Refining a nanobody against a DUF1653 protein

The target is a DUF1653 domain-containing protein from Betaproteobacteria: MLTAPARRFRHYKGGLYELVCEATLEADLSTMIVYRAADGSVWCRPAAVFFELIEVDGVKVQRFTPLD

The starting binder is a nanobody of 126 residues: EVQLVESGGGLVQPGGSLRLSCAASGFTFNQYFISWVRQAPGKGLEWIGRIIGAALIRYNPSLKSLVTISRDNSKNTLYLQMNSLRAEDTATYYCARAPLTAPAGAYYNLKGMDYWGQGTTVTVSS

Folding the sequences together gives this model.
């Protein structure tokens, strides 16, 4: 099954992250985004949080902005 | 004022190709599962595939070889490219959204869809 597993994102604080994959959390069936930080560490958070708009200085911005 | 508007349907000969569009407005596209779904005359709804954000795409395995989902990064527009069309691909094609908080299996079962477009009709006929 061909997918496009790697995408790059910029966090609103400036850091660069690479999308690793999506996963299902068995405990509650939530959709999780798995991503890699610049130091190589791998992280996981719900898709709803990964893709949300957040407020920075009164302005709504994407938490992670796609670079591709 | 959430809107999903499908377009690009029409009459096409067997073996032909067609690209459908789903224009979204009134919401942040990247905050939802956006799916393509079709319904052949007299049949039930069939999930085709979906996208999360800019890049995470999944397909119905039985249709994966026939379709390609893509999006225009500068627009809130999703596309469905269909190739080598056959009469059995005659259907009304819908786009639909579900919140990213919906359980992962909900969109496969067409549950959790909180908005549906009006559909665009594709007829594959000689």
């Amino acid at each position: 099954m061909l997918t496009a597993p790697a995408r790059r994102f910029r966090h609103y604080k400036g850091g660069l992250y690479e999308l690793v994959c999506e996963a299902t959390l068995e405990a509650d069936l939530s959709t999780m985004i798995v991503y890699r930080a610049a130091d190589g560490s791998v992280w996981c958070r719900p898709a709803a949080v990964f893709f949300e708009l957040i407020e920075v200085d009164g302005v709504k911005v994407q938490r992670f902005t796609p670079l591709d | 004022e959430v809107q999903l508007v499908e377009s690009g349907g029409g009459l096409v000969q067997p073996g032909g190709s067609l690209r459908l569009s789903c224009a979204a407005s009134g919401f942040t596209f990247n905050q939802y599962f956006i799916s393509w779904v079709r319904q052949a005359p007299g049949k039930g709804l069939e999930w085709i595939g979906r996208i999360i954000g800019a890049a995470l795409i999944r397909y119905n395995p039985s249709l994966k070889s026939l379709v390609t989902i893509s999006r225009d990064n500068s627009k809130n527009t999703l596309y469905l490219q269909m190739n080598s069309l056959r009469a059995e691909d005659t259907a009304t094609y819908y786009c639909a959204r579900a919140p990213l908080t919906a359980p992962a299996g909900a969109y496969y079962n067409l549950k959790g869809m909180d908005y549906w477009g009006q559909g665009t009709t594709v007829t594959v006929s000689s």

The site combines target strand residues, including L19, E22, T24, L29 and T31, with a helix bearing A47, A48 and F51. The nanobody meets it with three loops, CDR1, CDR2 and CDR3. Numbering runs sequentially along each chain, without an antibody scheme.

All structures and outcomes here are computed predictions, unconfirmed by experiment. Every mutation is in the binder. Each design is made from and compared with the current lead, the best design so far, which at first is the starting nanobody.

Q: What comes of R to L at position 50, L to Q at position 100 and A to T at position 104?

A: The design ranks far lower than the start and cannot be placed reliably on the target. In the lead, R50 forms a salt bridge with target E22, L100 rests against the target helix, and A104 touches target T24 while making a backbone hydrogen bond to target L29. Losing a charge pair and making a hydrophobic contact polar are both plausible costs.

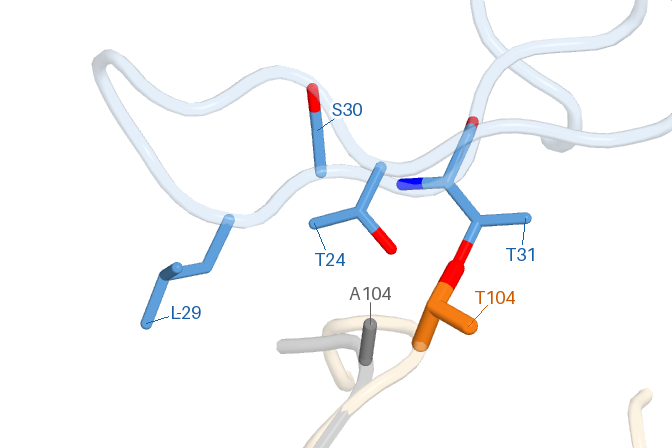
A to T at position 104, overlaid on the earlier pose near target T24 and L29, with the old side chain gray, the new one orange and target residues blue. Each close-up shows one of several predicted models, with close polar atoms joined by dashes; the text goes by what most predictions agree on, which may be fewer bonds.

Q: What about A to V at position 55, L to V at position 56 and R to D at position 58?

A: This scores far below the start, with an uncertain pose. The lead's A55 has no stable contact, L56 lies against target L19 and E22, and R58 pairs with that same glutamate. Aspartate may repel it, and the shorter valine at 56 may not reach its partners.

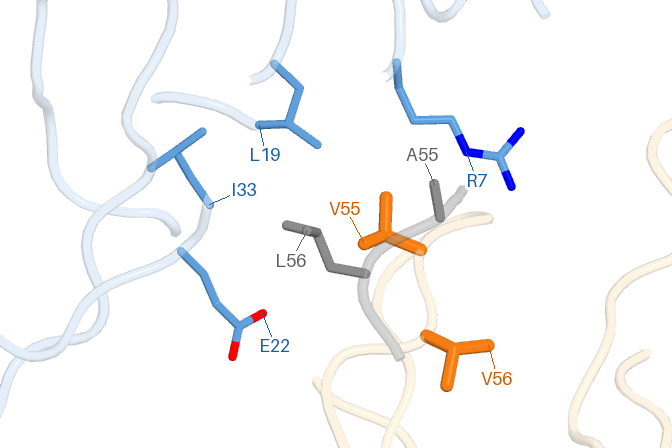
A to V at position 55 and L to V at position 56, overlaid on the earlier pose near target L19 and E22.

Q: How do F to N at position 33, I to H at position 52 and L to I at position 100 fare?

A: Together they are predicted to be very harmful, and no dependable complex emerges. The lead's F33 covers target T31, while I52 and L100 both meet target F51. Polar replacements at 33 and 52 probably suit this packing poorly.

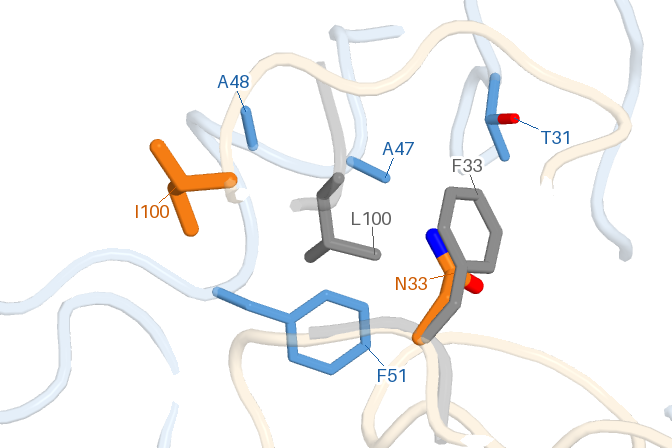
L to I at position 100 and F to N at position 33, overlaid on the earlier pose near target T31 and F51.

Q: What follows from I to L at position 52, A to V at position 55 and M to F at position 113?

A: The design ranks higher and becomes the current lead, carrying all three forward. L52 keeps target F51 and adds target E22, against which binder R58 stops packing. V55 reaches target F51 and P66, while position 113 has no lasting contact before or after. Extra hydrophobic cover around the target's aromatic ring is a likely reason, though no mutation is tested alone.

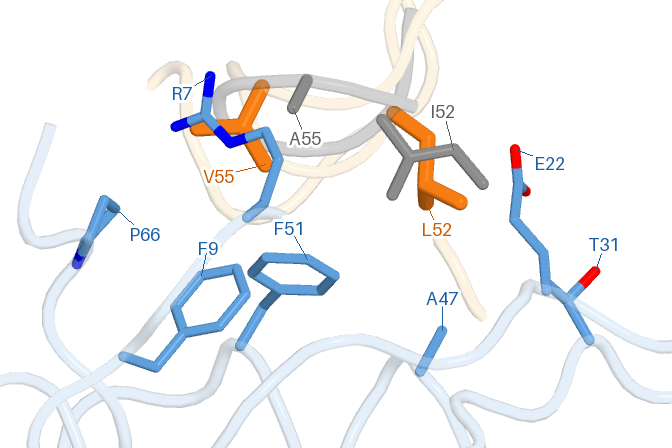
A to V at position 55 and I to L at position 52, with target E22, F51 and P66.

Q: What happens with L to Y at position 56, R to H at position 58 and L to I at position 100?

A: This is a much poorer predicted binder, with no trustworthy placement. The mutations alter L56's contact with target L19, R58's salt bridge to target E22 and L100's fit on the target helix. Histidine is mostly neutral, and the other two replacements change shape, so any could contribute.

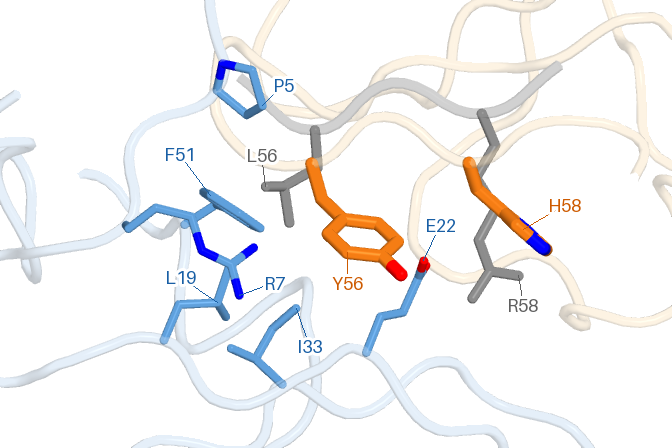
L to Y at position 56 and R to H at position 58, with target L19 and E22.

Q: And V to N at position 55, A to G at position 104 and K to R at position 111?

A: The design ranks lower. N55 leaves target F51 and P66 for target P5 and R7. G104 keeps the backbone hydrogen bond but, lacking a methyl group, loses target T24. Neither residue at 111 engages the target steadily, so lost nonpolar packing seems the likeliest cost.

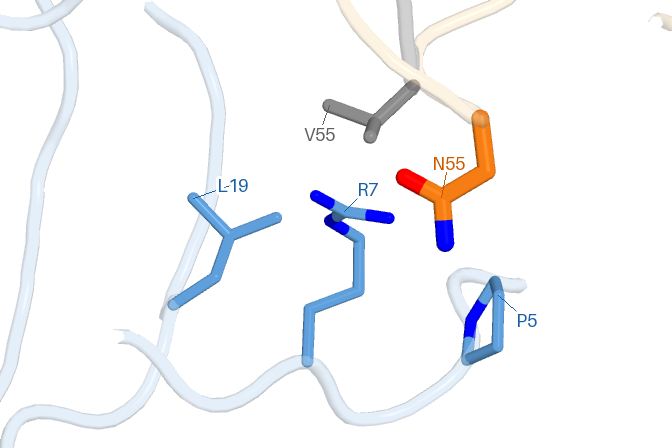
V to N at position 55, with the old binder overlaid on the new pose near target P5 and R7.

Q: What is the effect of Q to H at position 31, V to W at position 55 and L to M at position 100?

A: The design scores below the current lead. H31 only grazes target L53, where Q31 packs. Yet M100 retains leucine's partners, W55 adds target R7, F9 and F50, and binder L56 gains target F51. The contacts do not readily explain the drop, and touching more residues need not mean fitting better.

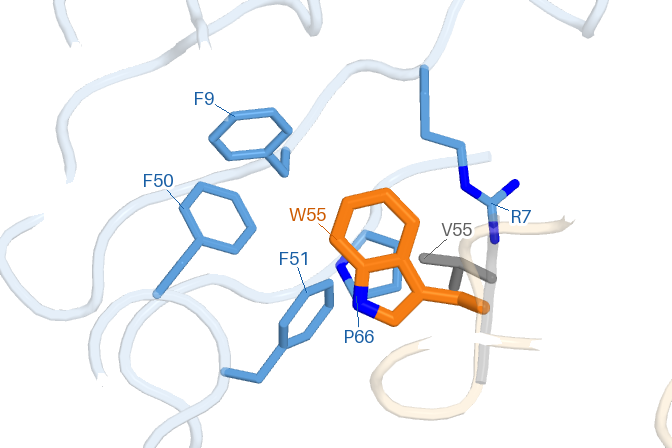
V to W at position 55, with target R7, F9, F50, F51 and P66.

Q: How about L to F at position 52, L to I at position 100 and T to S at position 101?

A: The set is predicted to be very harmful and leaves the pose unresolved. In the lead, L52 and L100 share target F51, while T101 just brushes target A48. A bulky ring and a side chain branched nearer the backbone may fit less well than the leucines.

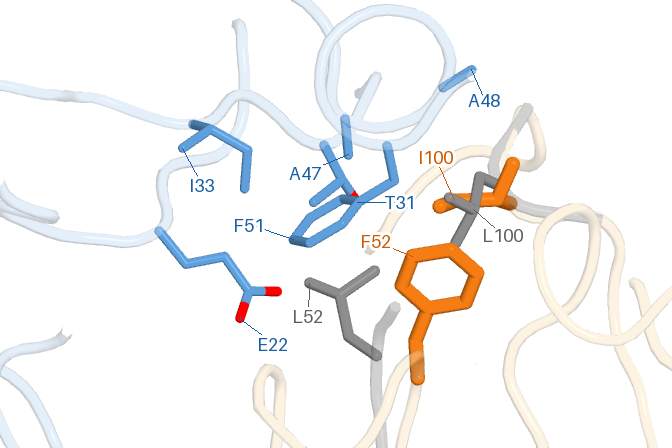
L to I at position 100 and L to F at position 52, with target A47, A48 and F51.

Q: What do F to H at position 33, G to F at position 53 and L to Y at position 100 give?

A: They give a far poorer predicted binder whose position is uncertain. The lead's G53 skims target F51 and L100 presses against it, so two new rings could crowd the helix. Histidine also brings polarity where F33 meets target T31.

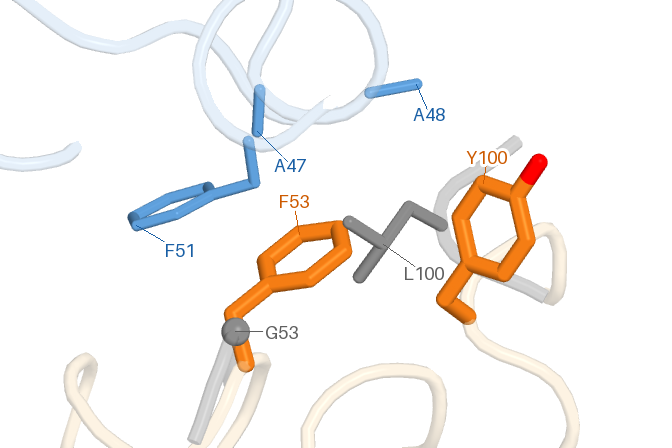
L to Y at position 100 and G to F at position 53, with target A47, A48 and F51.

Q: What of Q to Y at position 31, L to E at position 100 and A to T at position 104?

A: This ranks far lower, without a reliable pose. Glutamate would put a charge against the nonpolar target A47, A48 and F51, which is usually costly. Enlarging the residues that meet target L53 and T24 may also matter.

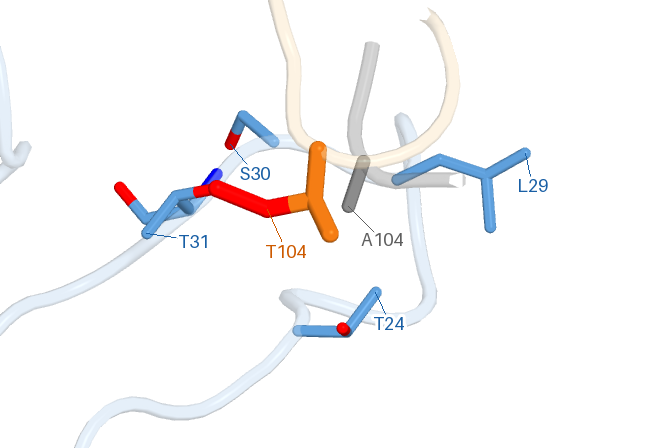
A to T at position 104, with target T24 and L29.

Q: Where do T to K at position 28, R to Y at position 50 and L to V at position 100 leave the design?

A: It scores far below the current lead, and its contacts cannot be read with confidence. The lead's T28 hardly meets target L53, so suspicion falls on the others: tyrosine cannot form a salt bridge to target E22, and valine has less reach toward the helix.

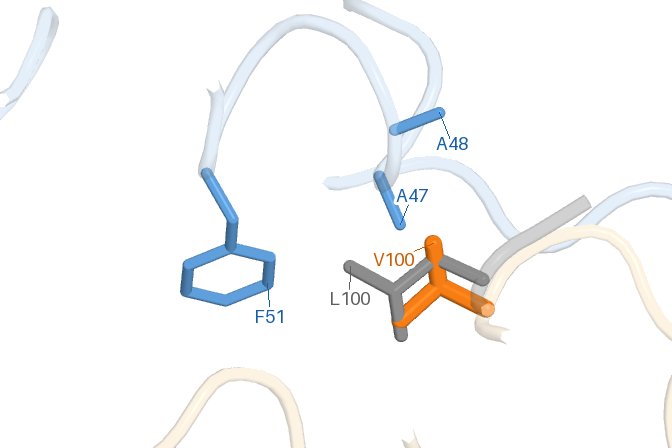
L to V at position 100, with target A47, A48 and F51.

Q: What comes of T to S at position 28, F to M at position 29 and L to G at position 110?

A: The combination is predicted to be helpful, and all three enter the current lead. None of the new residues holds a target contact. Elsewhere, binder N30 gains a hydrogen bond to target Q62, binder Q31 gains one to the backbone of target F51, and V55 reaches target F9. The effect may be indirect, through how the loops settle.

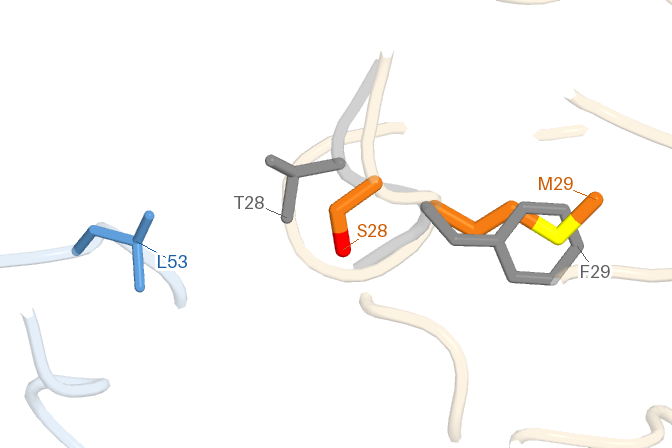
T to S at position 28 and F to M at position 29, with target L53.

Q: How do L to Y at position 56, A to I at position 104 and Y to R at position 107 fare?

A: The design ranks far lower. Y56 adds target C21 and I33, with a hydrogen bond to the C21 backbone. However, I104 loses target T24, V55 loses target F9 and P66, and N30 loses its bond to target Q62. Position 107 still has no steady partner. The larger residues may gain locally while unsettling the wider fit.

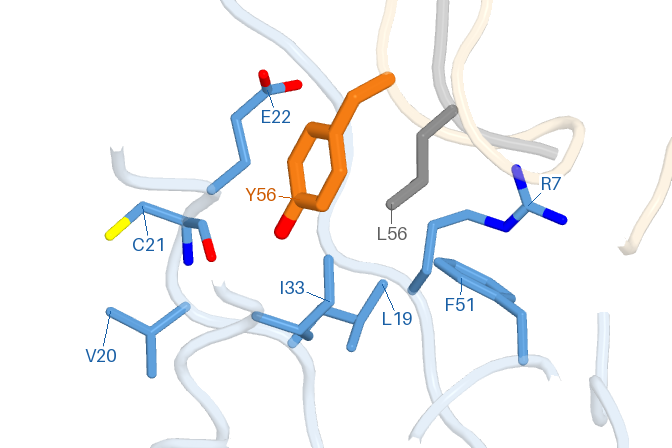
L to Y at position 56, with target L19, C21, E22 and I33.

Q: What happens with A to G at position 54, R to K at position 58 and T to S at position 101?

A: The design scores above the current lead and replaces it, with all three kept. K58 gives up arginine's salt bridge and packing with target E22, and L52 also leaves that residue. Position 54 remains without a stable contact, and S101 brushes target A48 as threonine does. These contacts do not explain the gain, but suggest the salt bridge from 58 is dispensable.

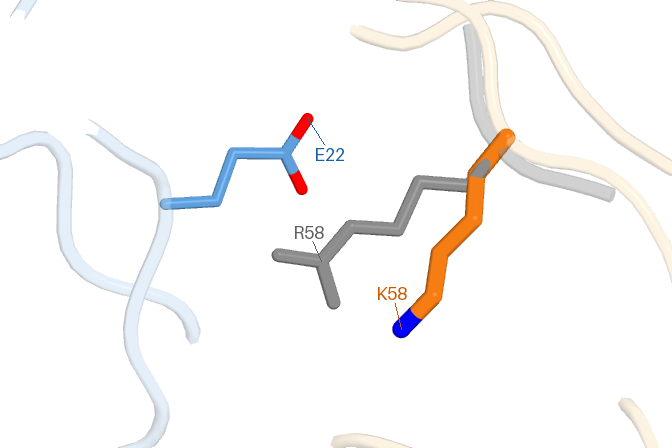
R to K at position 58, with target E22.

Q: What about G to L at position 53, V to Y at position 55 and P to L at position 103?

A: This is a much poorer predicted binder, and its pose shifts. L53 settles against target F51, and L103 against target L29 and S30. Y55 trades target F9, F51 and P66 for P5, L19 and a hydrogen bond to the A6 backbone. Binder N30, L56 and A104 also lose contacts, suggesting that the added bulk displaces the loops.

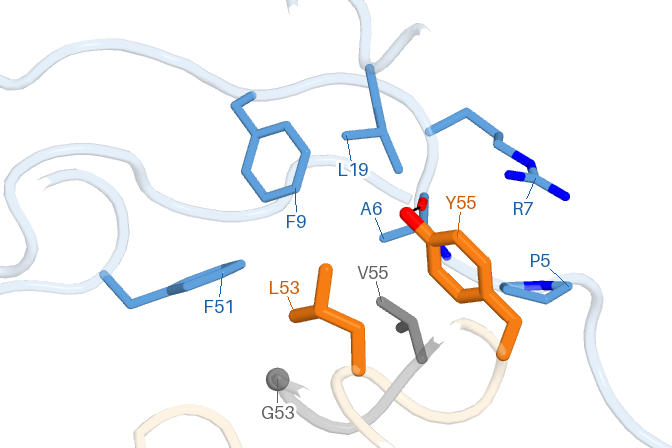
V to Y at position 55 and G to L at position 53, with the old binder overlaid on the new pose near target A6, R7 and F51.

Q: And F to I at position 33, L to I at position 52 and G to P at position 105?

A: Together they are predicted to be harmful. I33 loses target T31, while I52 keeps target F51. P105 picks up target L29, but neighboring A104 comes away from target T24. The new contact apparently does not make up for the losses.

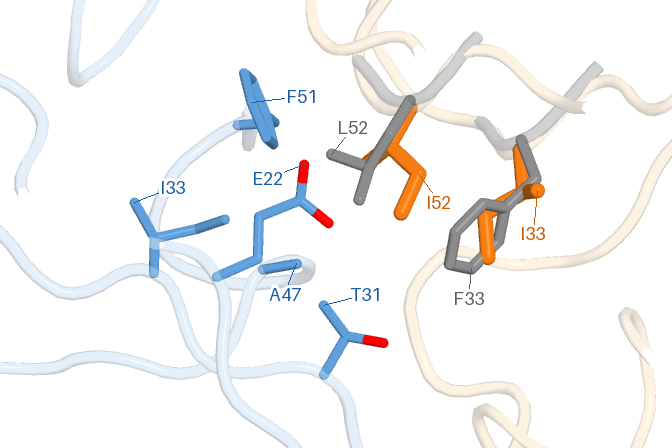
L to I at position 52 and F to I at position 33, with target T31 and F51.

Q: What follows from F to L at position 33, R to Q at position 50 and A to V at position 102?

A: The design scores far below the current lead. Neutral Q50 only grazes target E22, which binder L56 also loses. L33 misses target T31, and V102 loses alanine's faint touch there. The missing salt bridge is a plausible major cost, though it is not isolated.

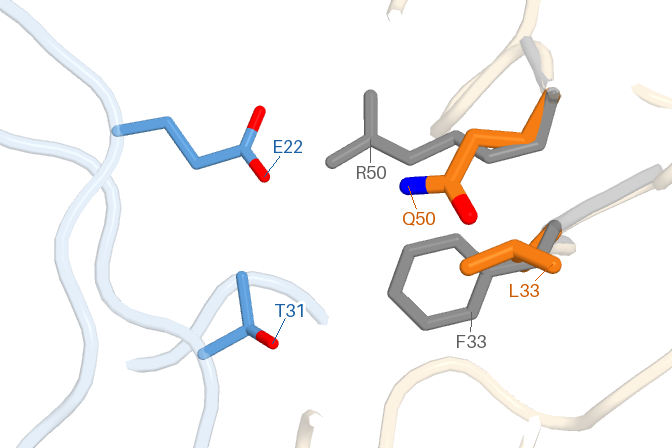
R to Q at position 50 and F to L at position 33, with target E22 and T31.

Q: What is the effect of R to H at position 50, L to N at position 56 and A to I at position 104?

A: The design ranks far lower. H50 and N56 both hydrogen bond to target E22, but the salt bridge is gone, position 56 loses target F51, and V55 loses target R7. I104 keeps alanine's contacts and adds packing with target L29, and binder L52 and I57 gain contacts too. Neutral hydrogen bonds may be a poor substitute for the charge pair.

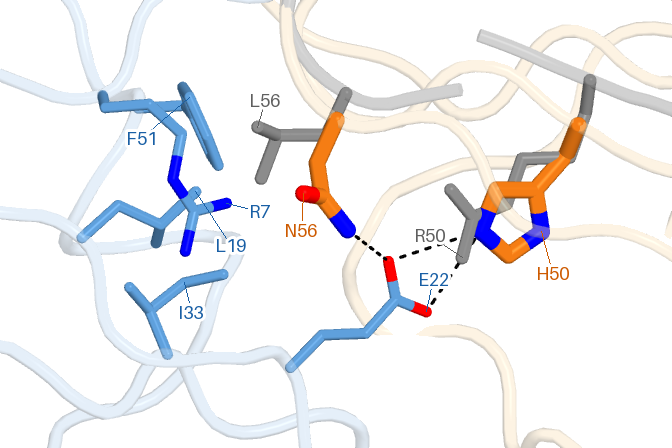
L to N at position 56 and R to H at position 50, with target L19, E22 and F51.

The best design overall is the lead that gains G54, K58 and S101 on top of S28, M29, L52, V55, G110 and F113. It ranks far higher than the start, and its interface is predicted with confidence.

Its sequence is: EVQLVESGGGLVQPGGSLRLSCAASGFSMNQYFISWVRQAPGKGLEWIGRILGGVLIKYNPSLKSLVTISRDNSKNTLYLQMNSLRAEDTATYYCARAPLSAPAGAYYNGKGFDYWGQGTTVTVSS

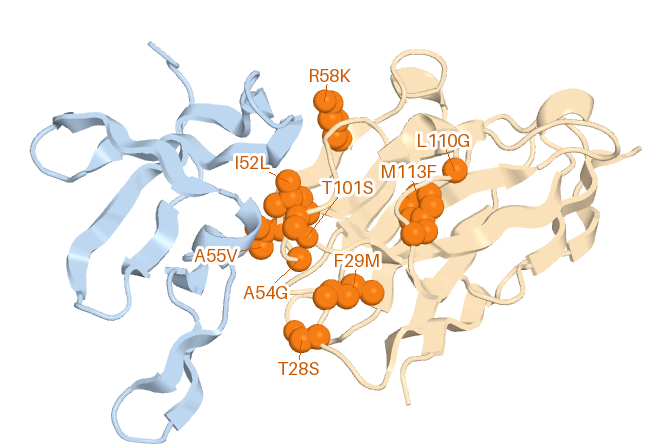
The whole final complex, with the target pale blue, the binder pale orange and side chains that differ from the start as orange spheres.

For this target, the predictions favor medium-sized hydrophobic side chains gathered around target F51. Binder L52 meets that ring, V55 also reaches target R7, F9 and P66, L56 extends to target L19 and E22, and L100 covers target A47 and A48. Around this core they favor a positive R50 opposite target E22, an aromatic F33 on target T31, and a small A104 that touches target T24 while its backbone bonds to target L29. The amide residues N30 and Q31 add hydrogen bonds to target Q62 and the F51 backbone.

The predictions disfavor designs that remove the charge at 50, replace F33 or A104, or put bulky rings at 52, 53, 55 or 56. Polar residues in the hydrophobic core also fare poorly, and every design replacing L100 ranks lower, even with a similar side chain. Because the mutations come in groups, these preferences are inferences, but they point toward preserving the compact fit over simply adding contacts.